Q: The target is a nitroreductase family deazaflavin-dependent oxidoreductase from Actinomycetota, possibly one domain of it, and the design is an 85-residue minibinder.

Target sequence: MGSRVLEVPGRKTGEPRRTPVNLLTLDHARYLVAPRGHTQWVRNLRASGRGRLLVGRRSESFTANELEDDDKPPVLRAYLKRWKVEVGVFFEGVGPDSSDEELRRIAPDHPVFRIEPFNGPGAPRPGSPQP

Starting binder: GYSAAELRREARRLVRVFRRNPERFFREFYRLFRSLSRRERRAFERLFSRLVDRMERRGRLPYNDADFARRPFWYMNQGEDDDDD

Computed backbone of the complex, before any changes:
Amino acid sequence: MGSRVLEVPGRKTGEPRRTPVNLLTLDHARYLVAPRGHTQWVRNLRASGRGRLLVGRRSESFTANELEDDDKPPVLRAYLKRWKVEVGVFFEGVGPDSSDEELRRIAPDHPVFRIEPFNGPGAPRPGSPQP
Amino acid sequence: GYSAAELRREARRLVRVFRRNPERFFREFYRLFRSLSRRERRAFERLFSRLVDRMERRGRLPYNDADFARRPFWYMNQGEDDDDD
């Protein structure tokens, strides 16, 4: 279960914008991937550098750092392995079994953010199991 | 363009595809959605949502499946209100 609702303030209005995302955990780090590319939530998150993840009545604030294209392939592979049913059509025929070269080719079209808990001294560390 | 009757027919067809093959459903949904005008997309969204709600009420589509079937609209509508900013 990776589904969350992402909440990010609009970069021009400040009003909260909500978008479904699939939270990926890989090697005890957490990532958001933009299957449709450079959409408005991506631009808003770039502007704010932070947001909230909502599930049910719970929320978690986070800060975000965007990955360089060269760092994306293992994240994109894991993302596609888990959610190709929902979003595979957006990845131009590249799938979880595609080569690193193919994943690198599409990486500029698919923003990826690594996120950390905001104000959280207990942020997940590498090697910590995820629930 | 698509008439209201054609959009209803497509909505019914896509729900049947969803029940058999979710991966095919997402692929065909996005193909259709990309071919629609903005006005047609709004009409289709209303028609599809009413169909899914009715099927859920009648016990023919479990709540989790109804919610999941509506996720393509969330992906396709992301941030459209901010496009002019």

How does the binder sit?

A: Its helix 2 lies against target Lys84 through Phe90. Helix 4 spans target Pro20, Asn22, Arg36 and Glu86, and an acidic tail reaches target Lys12, Arg17 and Gln40. All structures and outcomes here are computed, not measured.

Q: M76D with D85W: good idea or bad idea for predicted binding?

A: Bad idea; predicted binding drops. Binder Met76 lay against target Phe90, and binder Asp85 against target Lys12. The variant has no reliable pose. A charge beside an aromatic ring may be costly, as may a bulkier tail.

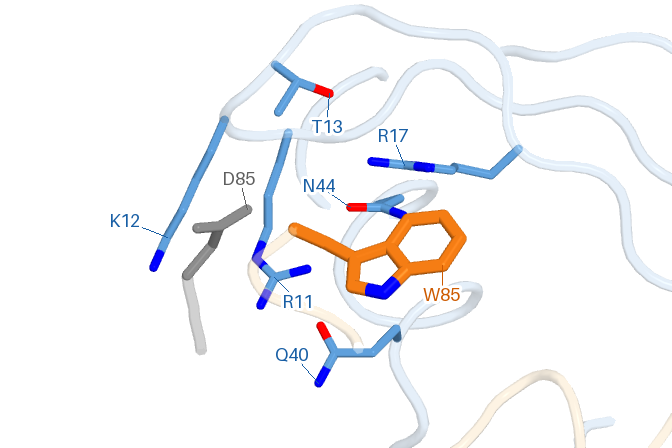
D85W overlaid on the earlier pose near target Lys12 and Arg17, with the old side chain gray, the new orange and target residues blue. Here and below, any dashes link polar atoms that lie close in one sampled model; the description keeps to bonds found in a majority of the models.

Q: True or false: Y30F with D85A would boost predicted affinity.

A: False; predicted affinity stays level. Binder Phe30 loses tyrosine's hydrogen bond to the target Glu86 backbone but still covers target Val89 and Phe90, suggesting the ring matters more than the hydroxyl. Binder Ala85 lets go of target Lys12.

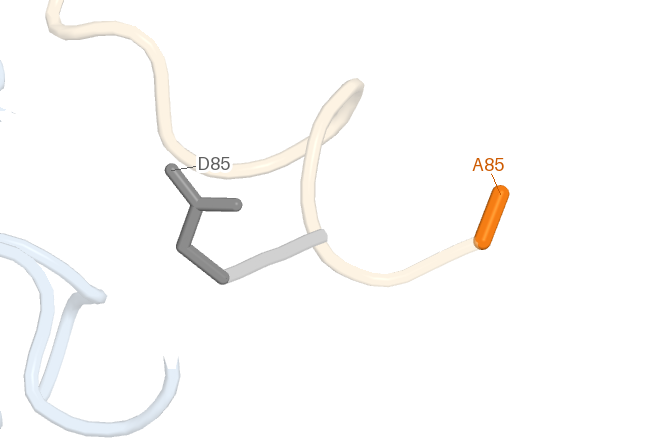
D85A, with no target residue close enough to draw.

Q: Does W74I make this a better binder, as modelled?

A: Yes, a far better one in the prediction, and it is kept. In helix 4, isoleucine rests on target Pro20 as tryptophan did, while binder Arg71 switches its hydrogen bond from target Ser3 to Asn22. The smaller side chain may let the helix settle more snugly.

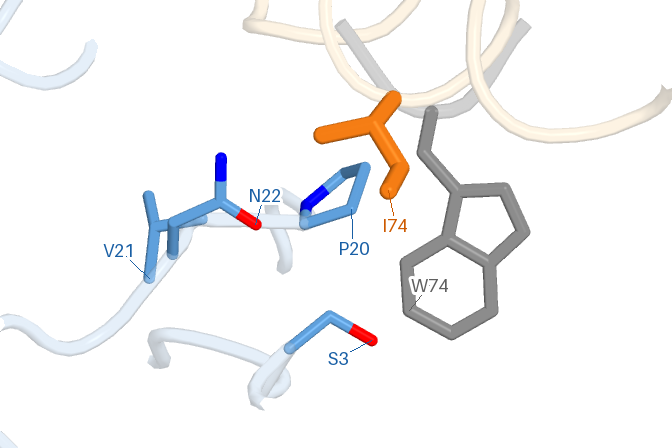
W74I beside target Pro20, Val21 and Asn22.

Q: Is the F26I, D82P variant predicted to bind weaker than the best design so far, or stronger?

A: Much weaker, the prediction says, with no dependable pose. Binder Phe26 covered target Val85 and Glu86, whereas binder Asp82 only grazed target Gln40. Losing the ring is the likelier cause, though proline could also distort the tail.

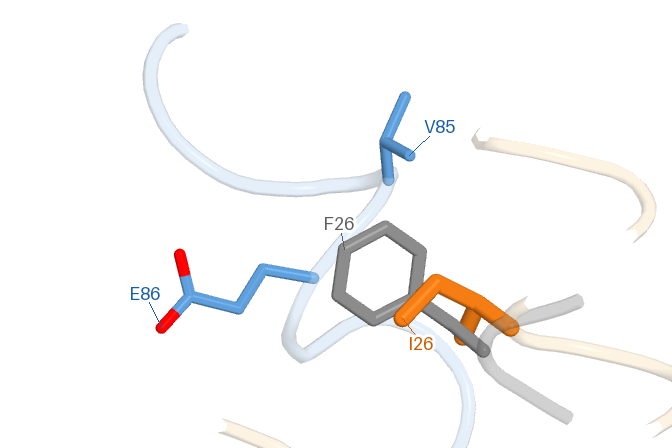
F26I beside target Val85 and Glu86.

Q: Y30K with D67P: good idea or bad?

A: Bad; predicted binding falls sharply, and no clear pose emerges. Lysine puts a charge where binder Tyr30 covered the hydrophobic target Val89 and Phe90. Binder Asp67 only brushed target Met1, but proline there might disrupt helix 4.

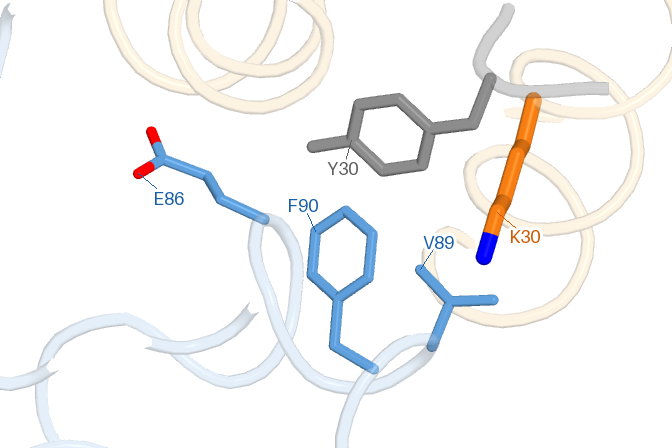
Y30K near target Glu86, Val89 and Phe90.

Q: True or false: R34D with N77R would raise computed affinity.

A: True, predicted affinity goes up, and both carry forward. In helix 2, binder Arg34 had no lasting contact, but aspartate forms a salt bridge with target Arg36. Binder Arg77 leans on target Pro20, as asparagine did. The new charge pair plausibly helps, though neither mutation appears alone.

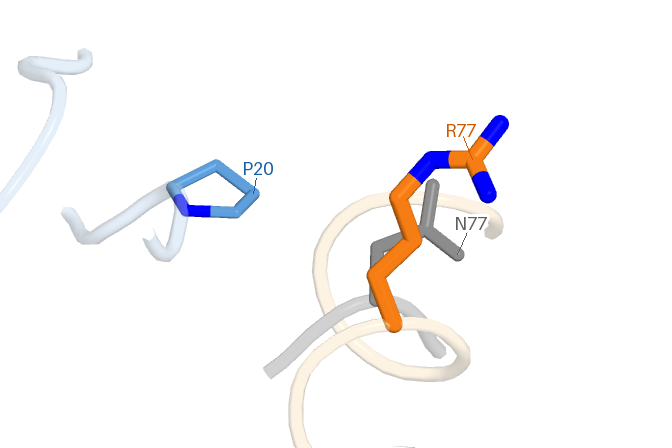
N77R beside target Pro20.

Q: Are D82S and D84E expected to improve the binder?

A: No, it is predicted to be no different. In the tail, Ser82 gives up aspartate's contact with target Thr39 and just skims Gln40. Binder position 84 trades a faint touch on target Gln40 for faint ones on Lys12 and Arg17.

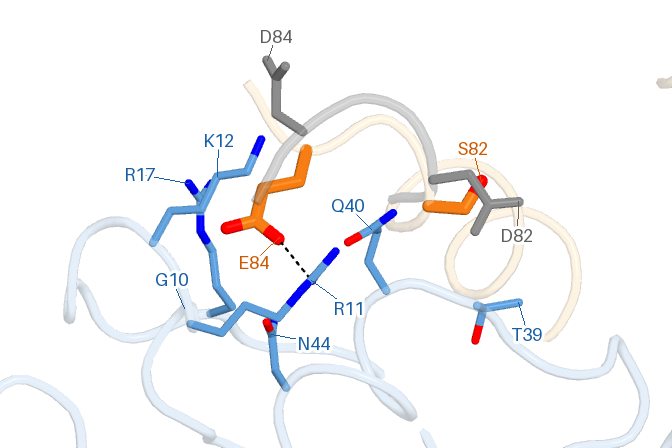
D82S and D84E near target Lys12, Arg17, Thr39 and Gln40.

Q: Would M76V with D81P be expected to bind weaker or stronger?

A: Stronger, by the prediction, so this becomes the best design so far. Binder Val76 grazes target Arg36, much as methionine did. Binder Pro81 loses aspartate's hydrogen bond to target Thr19, but binder Asp82 and Asp84 gain bonds to target Asn44 and the Thr13 backbone, respectively. Proline's rigidity may help position the tail.

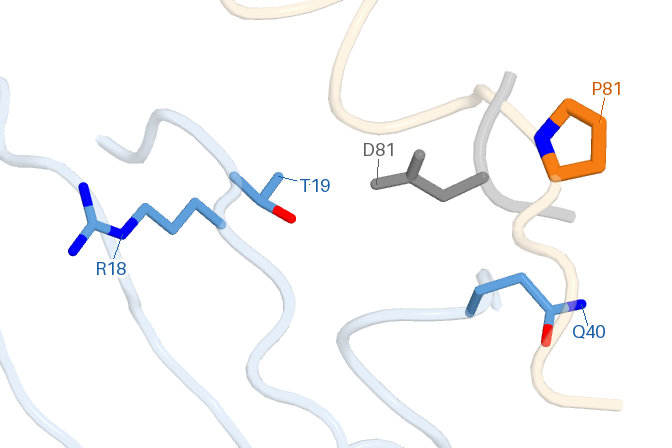
D81P near target Arg18, Thr19 and Gln40.

Q: E6D: good idea or bad?

A: Neither, really. Predicted binding holds steady. This helix 1 position keeps its charge and makes no regular target contact either way.

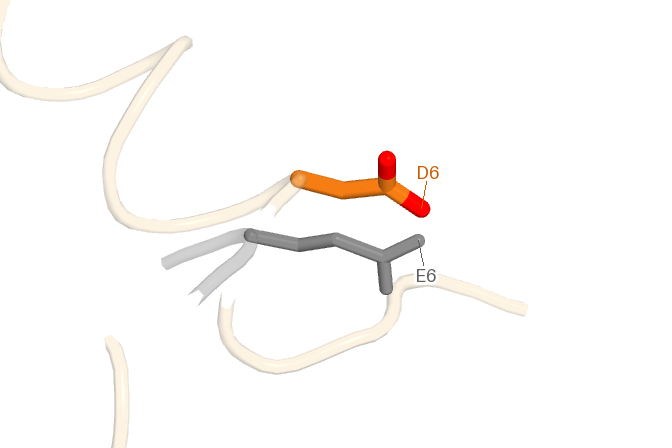
E6D, with no target residue within drawing range.

Q: True or false: E23Q with I74A would strengthen predicted binding.

A: False; predicted affinity goes far down. In helix 2, neutral Gln23 loses glutamate's salt bridge to target Lys84. Binder Ala74 still meets target Pro20, but offers less hydrophobic surface. Either could be responsible.

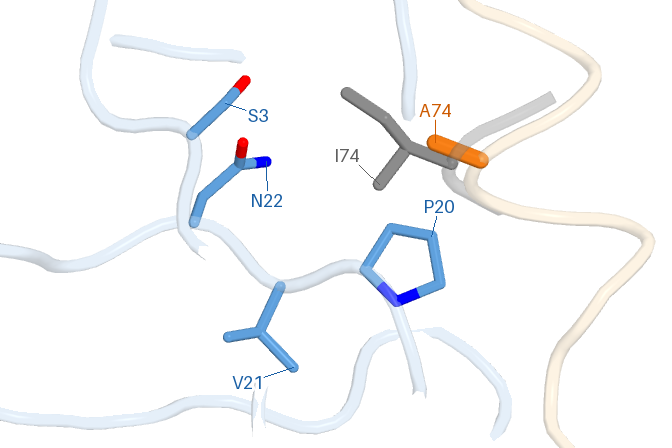
I74A beside target Pro20 and Asn22.

Q: Are E23Q and R71Y predicted to make a better binder?

A: No, a much worse one, as modelled. The bridge to target Lys84 disappears again. Binder Arg71 paired with target Glu86 and hydrogen-bonded to Asn22, while tyrosine finds no stable partner. Binder Tyr75 also loses its bond to target Glu86, suggesting these polar contacts support one another.

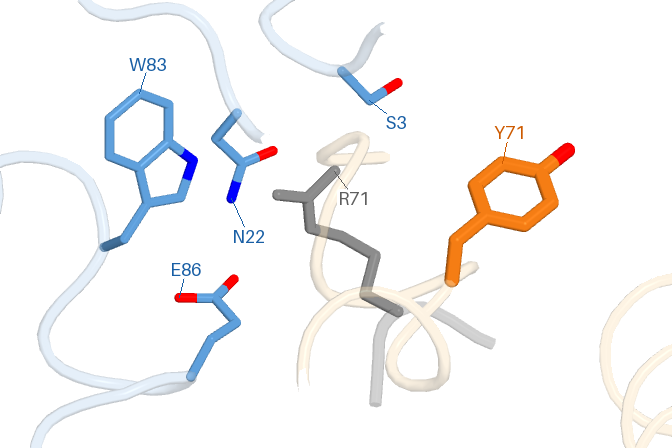
R71Y near target Asn22, Trp83 and Glu86.

Q: Is I74L with Y75F predicted to bind weaker or stronger?

A: Far weaker, as computed. Binder Leu74 stays on target Pro20, and binder Phe75 stays against target Pro35, Glu86 and Val87. However, the hydroxyl that bonded to target Asn22 and Glu86 is gone. That probably hurts, although leucine's shape may contribute.

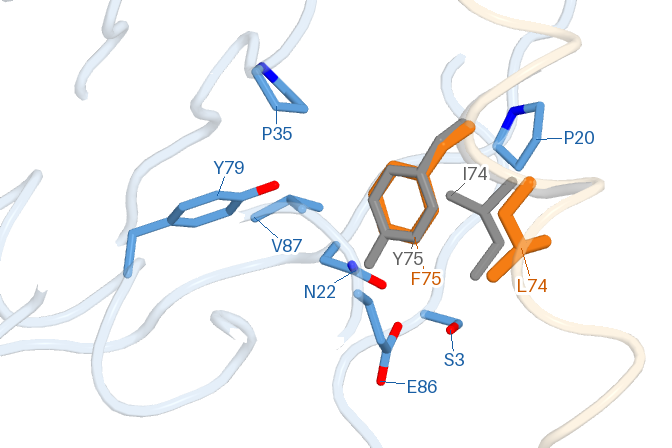
I74L and Y75F near target Pro20, Asn22, Pro35 and Glu86.

Q: F68T with R71E: good idea or bad?

A: Bad; predicted binding drops steeply. Binder Thr68 scarcely reaches target Glu86, where phenylalanine rested. Binder Glu71 keeps the bond to target Asn22 but replaces the Glu86 salt bridge with neighbouring negative charges, which probably repel.

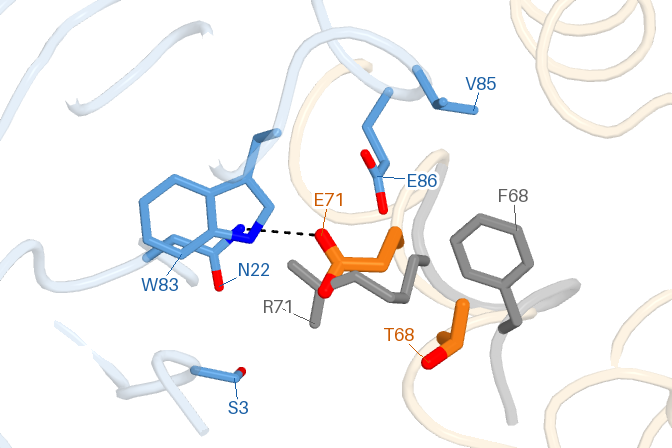
F68T and R71E near target Asn22, Val85 and Glu86.

Q: True or false: Y63P with G79A would boost modelled affinity.

A: True, predicted affinity rises, and both stay. Binder position 63 has no persistent target contact before or after. Binder Gly79 only brushed target Arg36 and Thr39, whereas alanine sits against Arg36. Its methyl may fill a gap and steady helix 4, but the round cannot separate the two mutations.

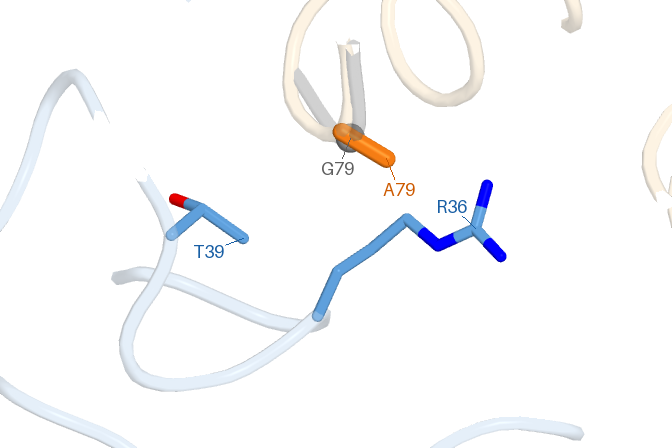
G79A beside target Arg36 and Thr39.

Q: Do D82H and D85N make it better?

A: No, predicted binding is about the same. Binder His82 still lies against target Arg17 and Gln40 but loses the bond to Asn44, and binder Asn85 releases target Gln40. Those tail bonds appear dispensable.

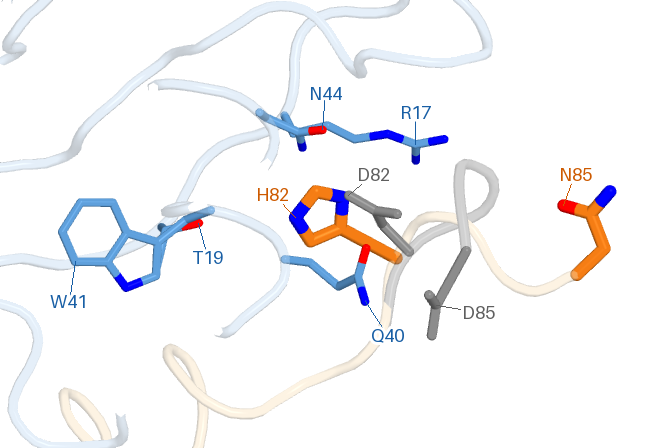
D82H and D85N near target Arg17, Gln40 and Asn44.

Q: Would R71V be expected to bind weaker or stronger?

A: Weaker, according to the prediction. Valine still touches target Met1 and Glu86, but loses arginine's salt bridge to Glu86 and its hydrogen bonds to Asn22 and the Met1 backbone. This lone mutation suggests packing cannot replace arginine's charge and reach.

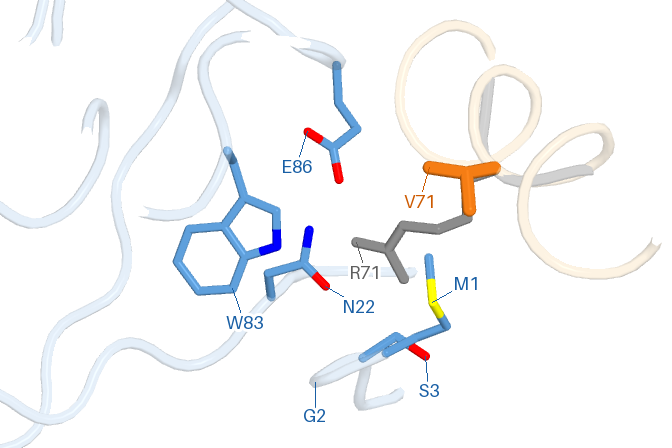
R71V near target Met1, Asn22 and Glu86.

Q: Which design is best overall?

A: The one carrying R34D, Y63P, W74I, M76V, N77R, G79A and D81P, predicted to bind far better than the start.

Final binder: GYSAAELRREARRLVRVFRRNPERFFREFYRLFDSLSRRERRAFERLFSRLVDRMERRGRLPPNDADFARRPFIYVRQAEPDDDD

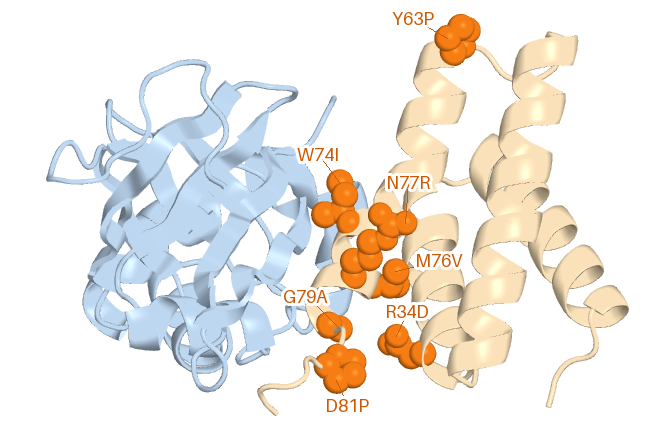
The final complex, with the target pale blue, the binder pale orange and changed side chains as orange spheres.

Q: What does this target want from a binder?

A: The predictions favor a polar core around target Asn22 and Glu86, served by binder Arg71 and Tyr75 with its hydroxyl. Beside it, they favor isoleucine over tryptophan at binder position 74, against target Pro20. That is the only gain traced to a single mutation.

Evidence from paired mutations supports aromatic rings at binder positions 26, 30 and 68, covering the target's Val85 to Phe90 stretch, and acidic side chains at binder 23 and 34, facing target Lys84 and Arg36. Binder Ala79 against target Arg36 and Pro81 in the tail also accompany predicted gains, while tail positions 82, 84 and 85 tolerate several substitutions.

The predictions argue against removing or reversing the charge at binder 71, and, less certainly, against shrinking binder 74 to alanine or placing charges against target Val89 and Phe90.